Engineer: A phenylalanine on one of the target's strands sits amid the site, with acidic residues on the loops and helix nearby. The target is a ClpX-type ZB domain-containing protein from Bosea, possibly just one domain of it: MSSHLVRCATHGSDTAAFVCSHLVETLRDGEARGVFWSRDHDGCINAYCSRCADAIDDNGGELTSDIETKFDIQLICEACFTKIAHSNGLREFN

The binder is a nanobody, numbered sequentially along its chain, and it starts as: EVQLVESGGGLVQAGGSLRLSCAASGSSVSSHLMGWYRQAPGKQRVVVASINSGGSIYYSNSVKGRFTISRDNAKNTVYLQMNSLKPEDTAVYYCWLKSLFMTSYWGQGTQVTVSS

Co-folded model of the target and the binder:
């Protein structure tokens, strides 16, 4: 399976990452929000913060479309996600 | 099952316009990050524009100001209005939908050819 490409103003062409809007704010303010992540079937990072994890828990542990809508998922590059991960204390993430 | 059906591609002269449509079924267009990728012959597939569930929009720099992504929730359809088309916009355009932790869903692709 091939990864999606995205063009990032800072990092050029890179693999796409799909991240909740709350974690994307970490790029601007440096605030840790917790990070839950894995690679999807296409090899792209999918990630959300502790607040979004709480929303899943409040929904009986089920990630439904109604809950996913609230994540407000953004497309960024993997290098940008690496910065988010480091700011959230995942310093060994690469 | 999510299905995406593109339409609106074709042959157009440089400076012309086309409107691409992507009709979705099996999922709501308002619940997901959706958009358009394109692939020129011999090149990698790259994002052109996207719109997320909250309505935030991304455009690649090469199309910004010329292309407009939008959606009609009642018709469950996402559009790409392409104005001021250039020969370098020639590609197969794919509608695309992201569901977290799953493989992305892709349409069949629609050919856009911009002649000089």
């Amino acid at each position: 399976m091939s990864s999606h490409l995205v063009r990032c103003a800072t990092h050029g062409s890179d693999t796409a990452a799909f991240v909740c809007s709350h974690l994307v704010e970490t790029l601007r303010d440096g605030e840790a929000r917790g990070v839950f992540w894995s690679r999807d079937h296409d090899g792209c990072i999918n990630a959300y913060c502790s607040r979004c994890a709480d929303a899943i828990d409040d929904n009986g542990g089920e990630l439904t479309s109604d809950i996913e809508t609230k994540f407000d998922i953004q497309l960024i590059c993997e290098a940008c996600f690496t910065k988010i991960a480091h700011s959230n204390g995942l310093r060994e993430f690469n | 099952e999510v299905q995406l059906v593109e339409s609106g591609g074709g042959l157009v002269q440089a400076g012309g316009s086309l409107r691409l449509s992507c009709a979705a079924s099996g999922s709501s267009v308002s619940s997901h990050l959706m958009g358009w990728y394109r692939q020129a012959p011999g090149k990698q597939r790259v994002v052109v524009a996207s719109i997320n569930s909250g309505g935030s929009i991304y455009y690649s720099n090469s199309v910004k100001g010329r292309f407009t992504i939008s959606r009609d929730n009642a018709k469950n359809t996402v559009y790409l209005q392409m104005n001021s088309l250039k020969p370098e916009d020639t590609a197969v355009y794919y509608c695309w939908l992201k569901s977290l932790f799953m493989t992305s869903y892709w349409g069949q692709g629609t050919q856009v050819t911009v002649s000089s």

How does it sit on the target?

Analyst: Structures and outcomes here are all computed rather than measured, with each effect resting on a structure prediction model's score for the interface. The binder's L33, W96 and K98 gather on that phenylalanine, the target's F18. In CDR3, L100 lies among the target's N46, L63, E68, F71 and I73, with F101 beside it against Y48. CDR2 meets the target's T69 to I73, and the framework covers its H4 and L5.

Engineer: The first mutant has Y58->Q in CDR2 and S99->K in CDR3. How does it fare?

Analyst: It comes out ahead in the prediction and becomes the parent sequence. Y58 hydrogen-bonds to the backbone of the target's R7, whereas Q58 reaches the backbone of L75. Position 99 only grazes the target's E68 either way, though the binder's H32 gains a hydrogen bond to it. Neither substitution can be credited alone.

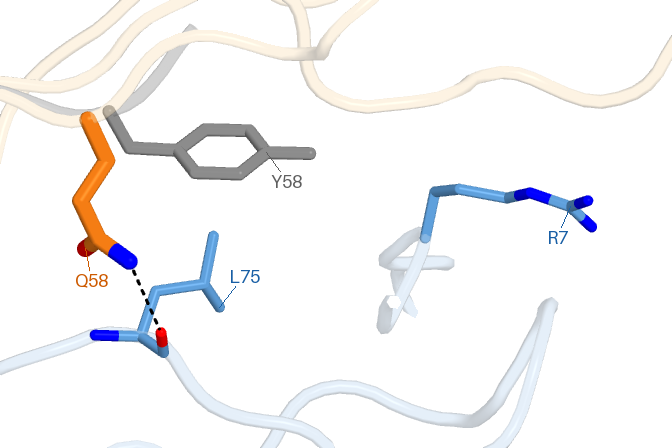
Y58->Q near the target's R7 and L75, with the old side chain gray, the new one orange and target residues blue. These views use one predicted model apiece and draw its polar contacts as dashes; a bond that most other predictions lack is treated as absent in the text.

Engineer: What about G54->M in CDR2 with L100->S in CDR3?

Analyst: That pair is predicted to bind more weakly. M54 rests against the target's D72, where glycine made a backbone hydrogen bond. Serine keeps none of leucine's contacts, and a small polar side chain probably leaves the hydrophobic pocket by L63, F71 and I73 unfilled.

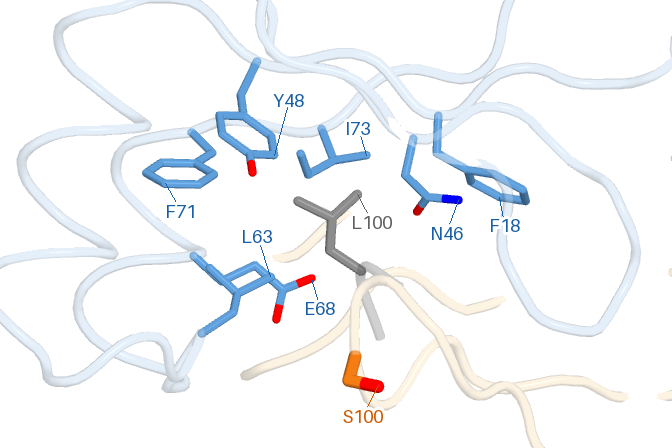
L100->S among the target's F18, N46, Y48, L63, E68, F71 and I73.

Engineer: And S31->N in CDR1, G54->W in CDR2 and S104->P in CDR3?

Analyst: The mutant is far inferior by the score. N31 and W54 both hydrogen-bond to the target's T69, but proline gives up serine's bonds to the target's H4 and D42. Proline has no backbone NH to donate, and tryptophan may crowd CDR2, so either could contribute.

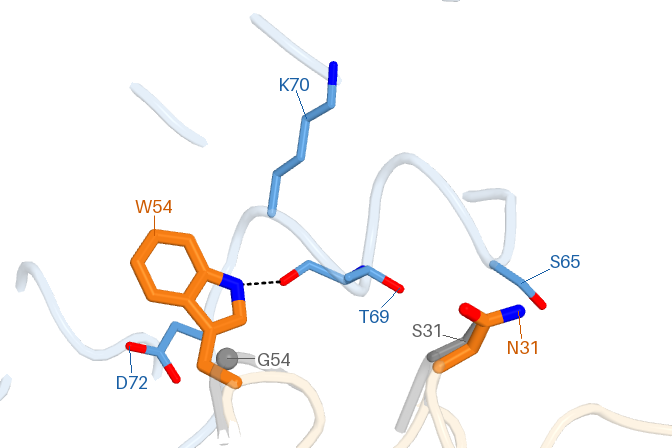
G54->W and S31->N beside the target's S65, T69, K70 and D72.

Engineer: Take S56->R in CDR2 and T103->S in CDR3.

Analyst: The model makes this mutant more likely to bind, so both are carried forward. S56 has no lasting contact, while arginine is long enough to lie against the target's Q74. S103 keeps threonine's hydrogen bond to the target's D42. The added reach may explain the gain, but the pair is not separated.

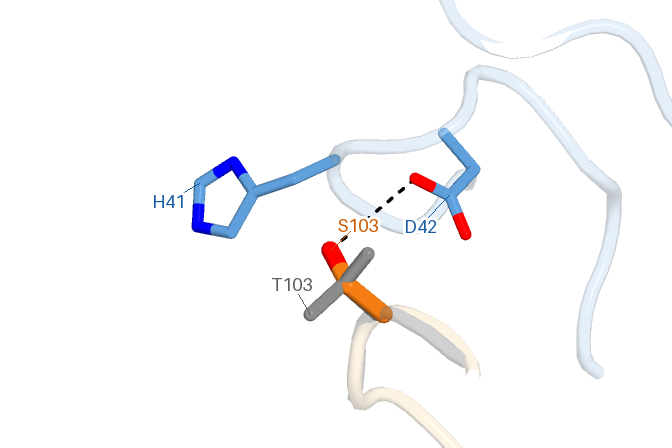
T103->S next to the target's H41 and D42.

Engineer: How do N52->L in CDR2 and S103->H in CDR3 compare?

Analyst: They fall behind in the prediction. N52 hydrogen-bonds to the side chain of the target's D72 and the backbone of D72 and I73. Leucine covers the same stretch but cannot satisfy those polar groups. H103 also loses serine's bond to the target's D42.

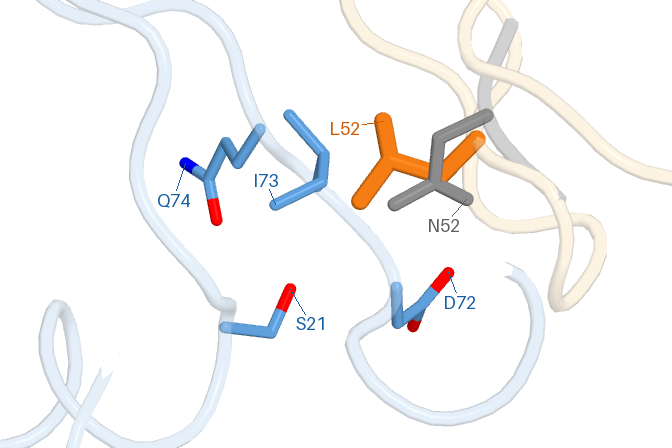
N52->L with the target's S21, D72, I73 and Q74.

Engineer: What does S103->D do by itself?

Analyst: It is predicted to bind worse. Aspartate gains hydrogen bonds to the target's H41, but brings a negative charge close to D40 and D42, and the binder's S104 loses its backbone bond to D42. Repulsion from this acidic loop likely outweighs the new bonds.

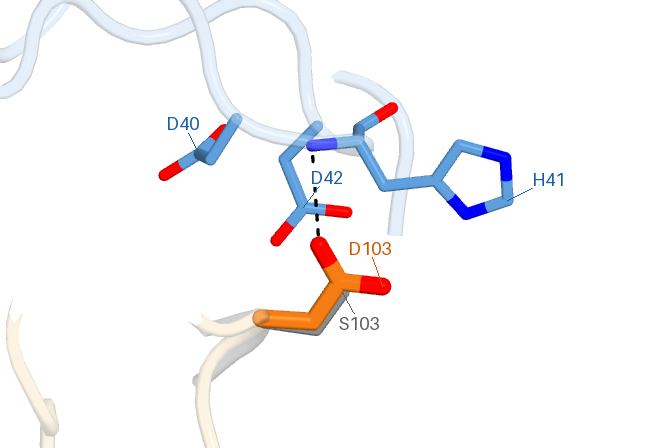
S103->D beside the target's D40, H41 and D42.

Engineer: Suppose CDR3 takes K98->Y, L100->F and F101->K together.

Analyst: By the score, that is inferior to the parent sequence. Y98 still touches the target's F18 and hydrogen-bonds to N46, but a neutral hydrogen bond replaces the salt bridge with D40. F100 spreads toward the target's A47 and Y48 while leaving L63, and K101 loses the ring's packing against N46 and Y48. The lost charge pair and aromatic packing are both plausible costs.

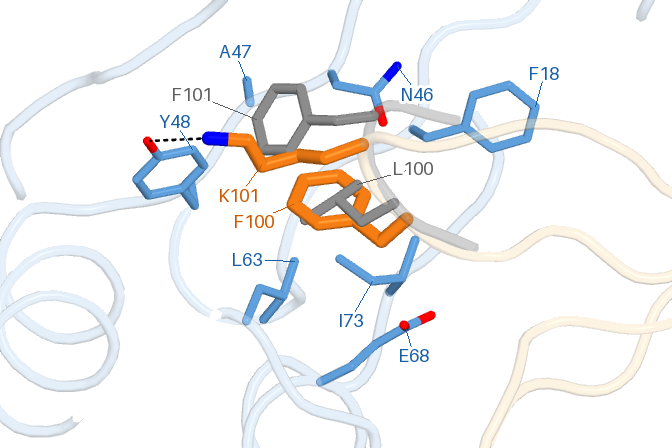
L100->F and F101->K among the target's F18, N46, A47, Y48, L63, E68 and I73.

Engineer: What happens with S31->E in CDR1 and F101->Y in CDR3?

Analyst: This one is less likely to bind, by the model. E31 keeps the backbone bond to the target's T69, and tyrosine meets N46, Y48 and L63 just as phenylalanine does. The contacts do not explain the drop.

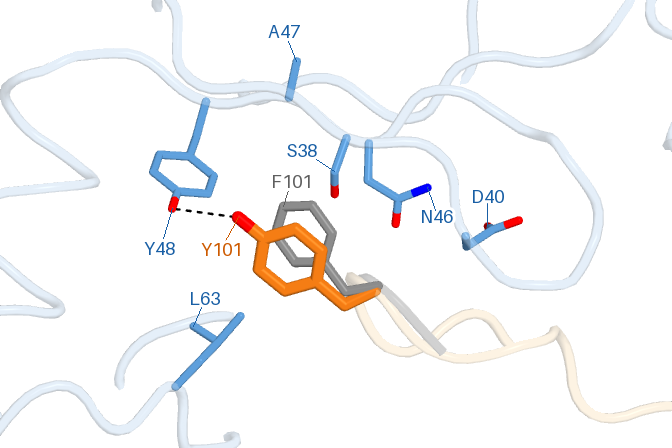
F101->Y with the target's S38, D40, N46, A47, Y48 and L63.

Engineer: And R56->V and Q58->G in CDR2, with S103->T in CDR3?

Analyst: Weaker binding is predicted. Valine hardly reaches the target's Q74, and glycine has no side chain to bond with the backbone of L75. Threonine preserves the bond to the target's D42, which points toward the shortened CDR2 side chains as the likelier cause.

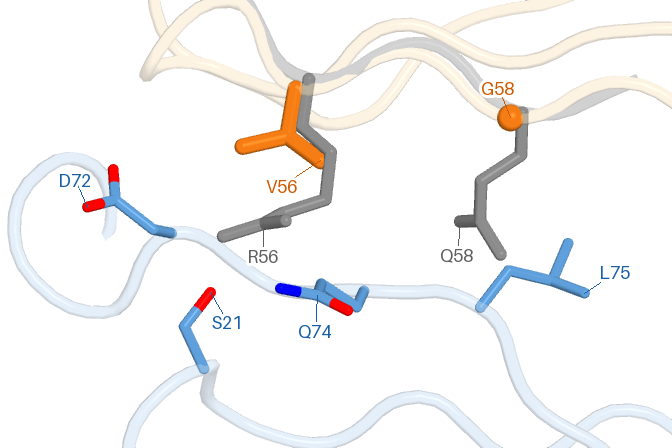
R56->V and Q58->G facing the target's S21, D72, Q74 and L75.

Engineer: What about G54->N alone, in CDR2?

Analyst: It is predicted to bind more tightly and joins the parent sequence. Glycine offers only a backbone bond to the target's D72, whereas asparagine bonds to both D72 and the backbone of T69. A compact amide seems to suit this polar spot. Elsewhere, the binder's R45 gains a backbone pairing with the target's L5.

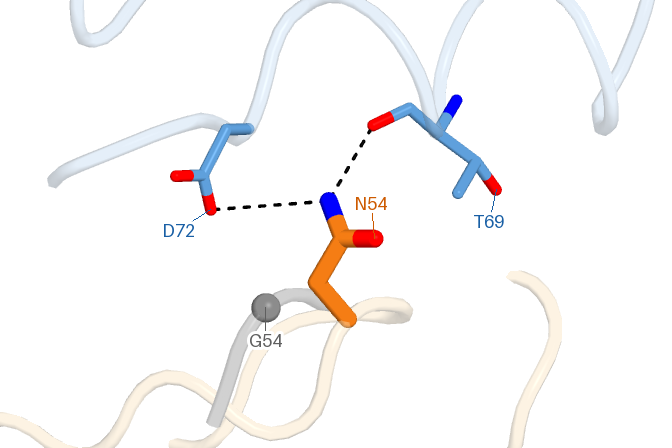
G54->N beside the target's T69 and D72.

Engineer: How about S53->D in CDR2 and F101->W in CDR3?

Analyst: The mutant comes out behind in the prediction. D53 still bonds to the target's T69 but puts its charge near E68. Tryptophan keeps phenylalanine's partners, yet the binder's K98 and L100 lose contacts with the target's N46. Repulsion and crowding may both be involved.

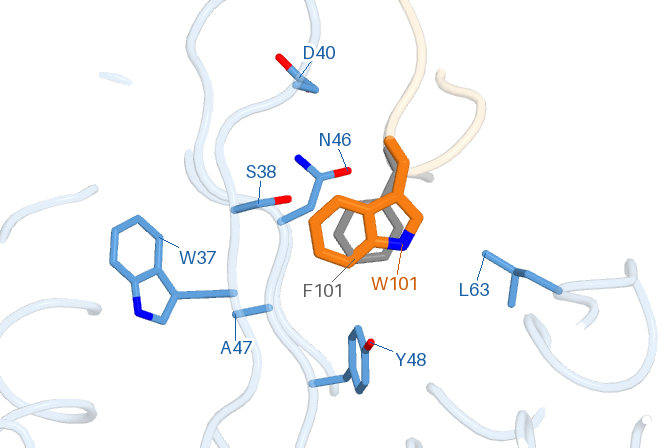
F101->W with the target's W37, S38, D40, N46, A47, Y48 and L63.

Engineer: Consider L33->I in CDR1, Q58->E in CDR2 and S104->E in CDR3.

Analyst: Together they are predicted to bind worse. Isoleucine extends its packing from the target's F18 to I73, Q74 and L75. But E58 loses glutamine's hold on Q74 and L75, and E104, despite a bond to the target's H4, sits close to the like-charged D42. The glutamates probably cancel any benefit from the packing.

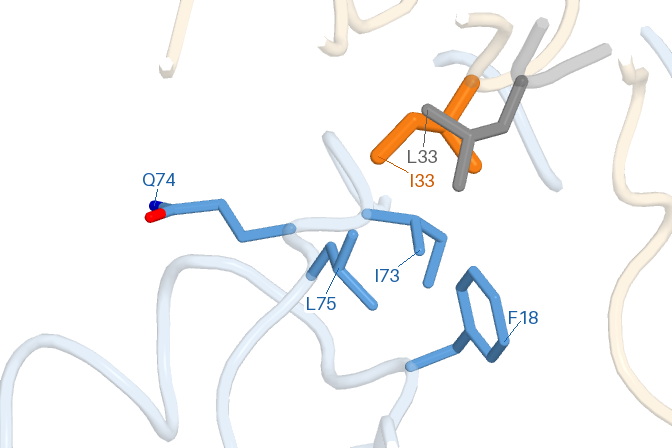
L33->I against the target's F18, I73, Q74 and L75.

Engineer: What comes of H32->R in CDR1, with W96->Q and S104->A in CDR3?

Analyst: That mutant is superior by the score, and all three stay. Arginine turns histidine's hydrogen bond with the target's E68 into a salt bridge and also lies against S65. A104 retains the backbone bond to the target's D42, which needs no hydroxyl. Q96 gives up most of tryptophan's packing on the target's F18 and L75. The salt bridge is the likeliest gain, though it is not isolated.

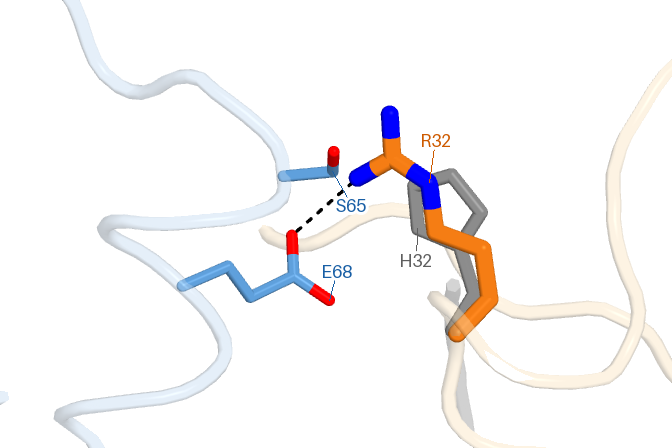
H32->R next to the target's S65 and E68.

Engineer: And L100->S on its own?

Analyst: It is far less likely to bind, by the model. Of leucine's partners on the target, serine keeps only L63. The binder shifts position, F101 comes against the target's F71, and R32 loses its salt bridge with E68. Since nothing else is substituted, the leucine appears to anchor the whole arrangement.

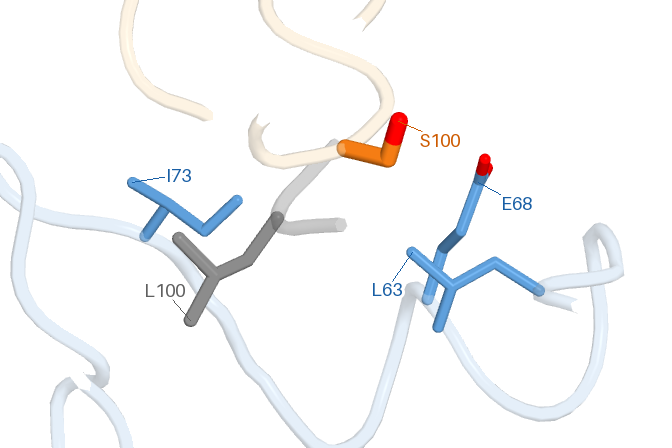
L100->S near the target's L63, E68 and I73, with the old binder laid onto the new pose.

Engineer: What if CDR2 reverts through N54->G and R56->S?

Analyst: The prediction puts it behind the parent sequence. Position 54 is left with a backbone bond to the target's D72. R56 now forms a salt bridge with D72 as well as lying against Q74, and serine only brushes Q74. Both changes thin the contacts around that aspartate, which likely accounts for the loss.

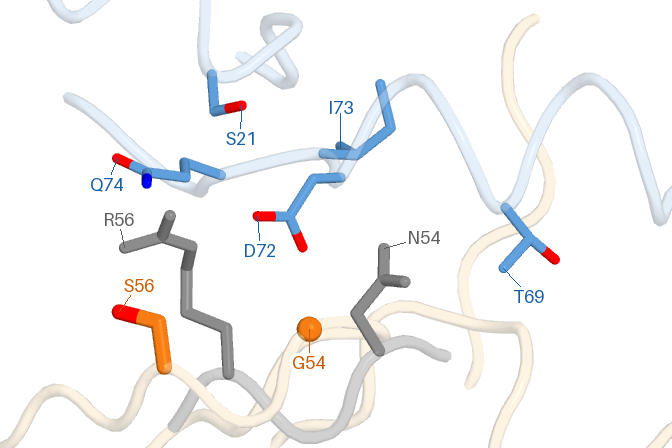
N54->G and R56->S with the target's S21, T69, D72, I73 and Q74.

Engineer: How do N54->G, Q58->Y and L100->G fare together?

Analyst: They are predicted to bind far more weakly. The model finds no reliable placement for the binder, so new contacts cannot be read. The mutant removes the CDR2 amides that bond to the target's T69, D72 and L75, along with the leucine in the pocket. Given the result for L100->S, losing that leucine is probably a large part of it.

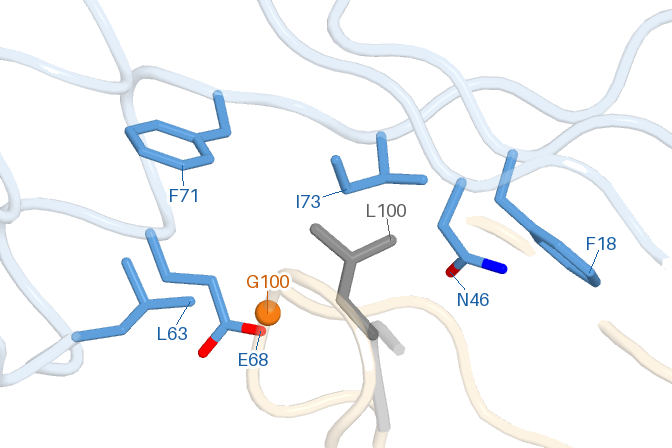
L100->G among the target's F18, N46, L63, E68, F71 and I73.

Engineer: What about S53->T in CDR2 with F101->W in CDR3?

Analyst: It is inferior by the score. Threonine matches serine's contacts with the target's T69, while tryptophan adds a bond to S38 and packing on F71. However, the binder's K98 loses its bond to the target's N46, as in the earlier W101 mutant. The larger ring may disturb its neighbours, though both mutants also alter position 53.

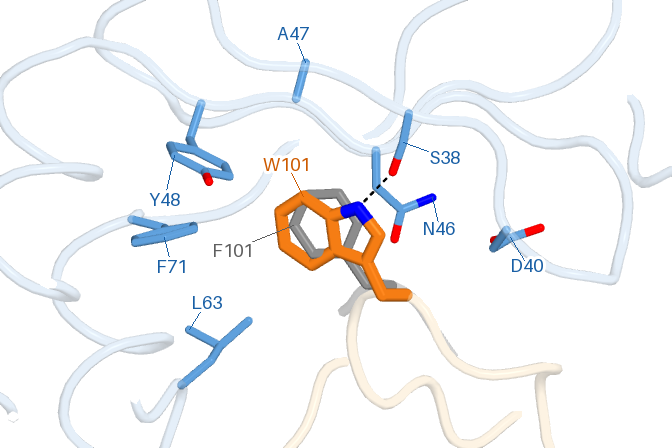
F101->W with the target's S38, D40, N46, A47, Y48, L63 and F71.

Engineer: And R56->N in CDR2 with S103->A in CDR3?

Analyst: The model rates that pair less likely to bind. Asparagine is shorter and neutral, so the salt bridge with the target's D72 goes and Q74 is scarcely touched. Position 103 only skims the target's acidic loop before and after, so the missing arginine is the more plausible cause.

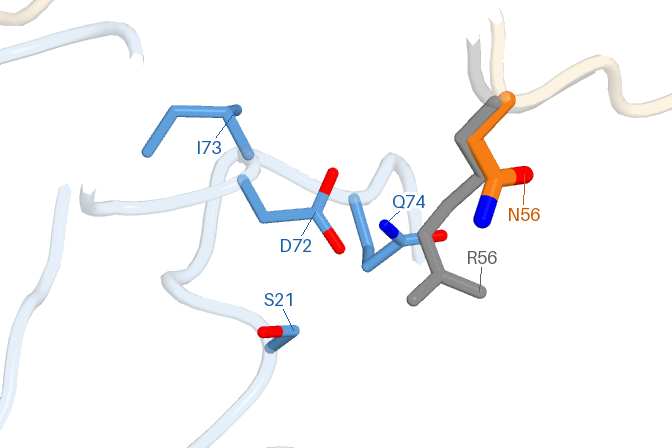
R56->N facing the target's S21, D72, I73 and Q74.

Engineer: Which design is best overall?

Analyst: It carries H32->R, G54->N, S56->R, Y58->Q, W96->Q, S99->K, T103->S and S104->A. It is predicted to bind far better than the start, with a confidently modelled interface, and it reads: EVQLVESGGGLVQAGGSLRLSCAASGSSVSSRLMGWYRQAPGKQRVVVASINSNGRIQYSNSVKGRFTISRDNAKNTVYLQMNSLKPEDTAVYYCQLKKLFMSAYWGQGTQVTVSS

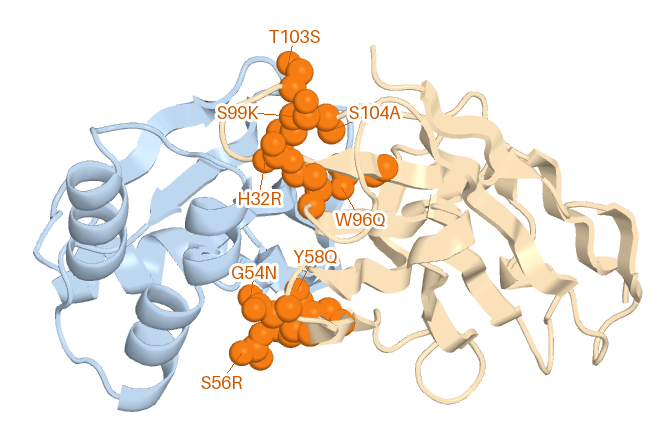
The final complex, with the target pale blue, the binder pale orange and side chains that differ from the start as orange spheres.

Engineer: So what does this target want from a binder?

Analyst: The predictions favor a hydrophobic anchor surrounded by polar and basic side chains. On the binder, that means leucine at 100 in the pocket by the target's L63, F71 and I73, and phenylalanine at 101 against Y48. The binder's R32, R56 and K98 pair with the target's E68, D72 and D40, respectively. Amides at binder positions 52, 54 and 58 bond along the target's T69 to L75, while L33 covers the target's F18 and the framework lies along its H4 to R7.

The predictions go against shrinking position 100 and against an acid at 103. With less certainty, because these come in combinations, they also disfavor acids at 53, 58 and 104, shorter side chains at 56, bulky hydrophobic ones at 54, larger rings at 101 and proline at 104.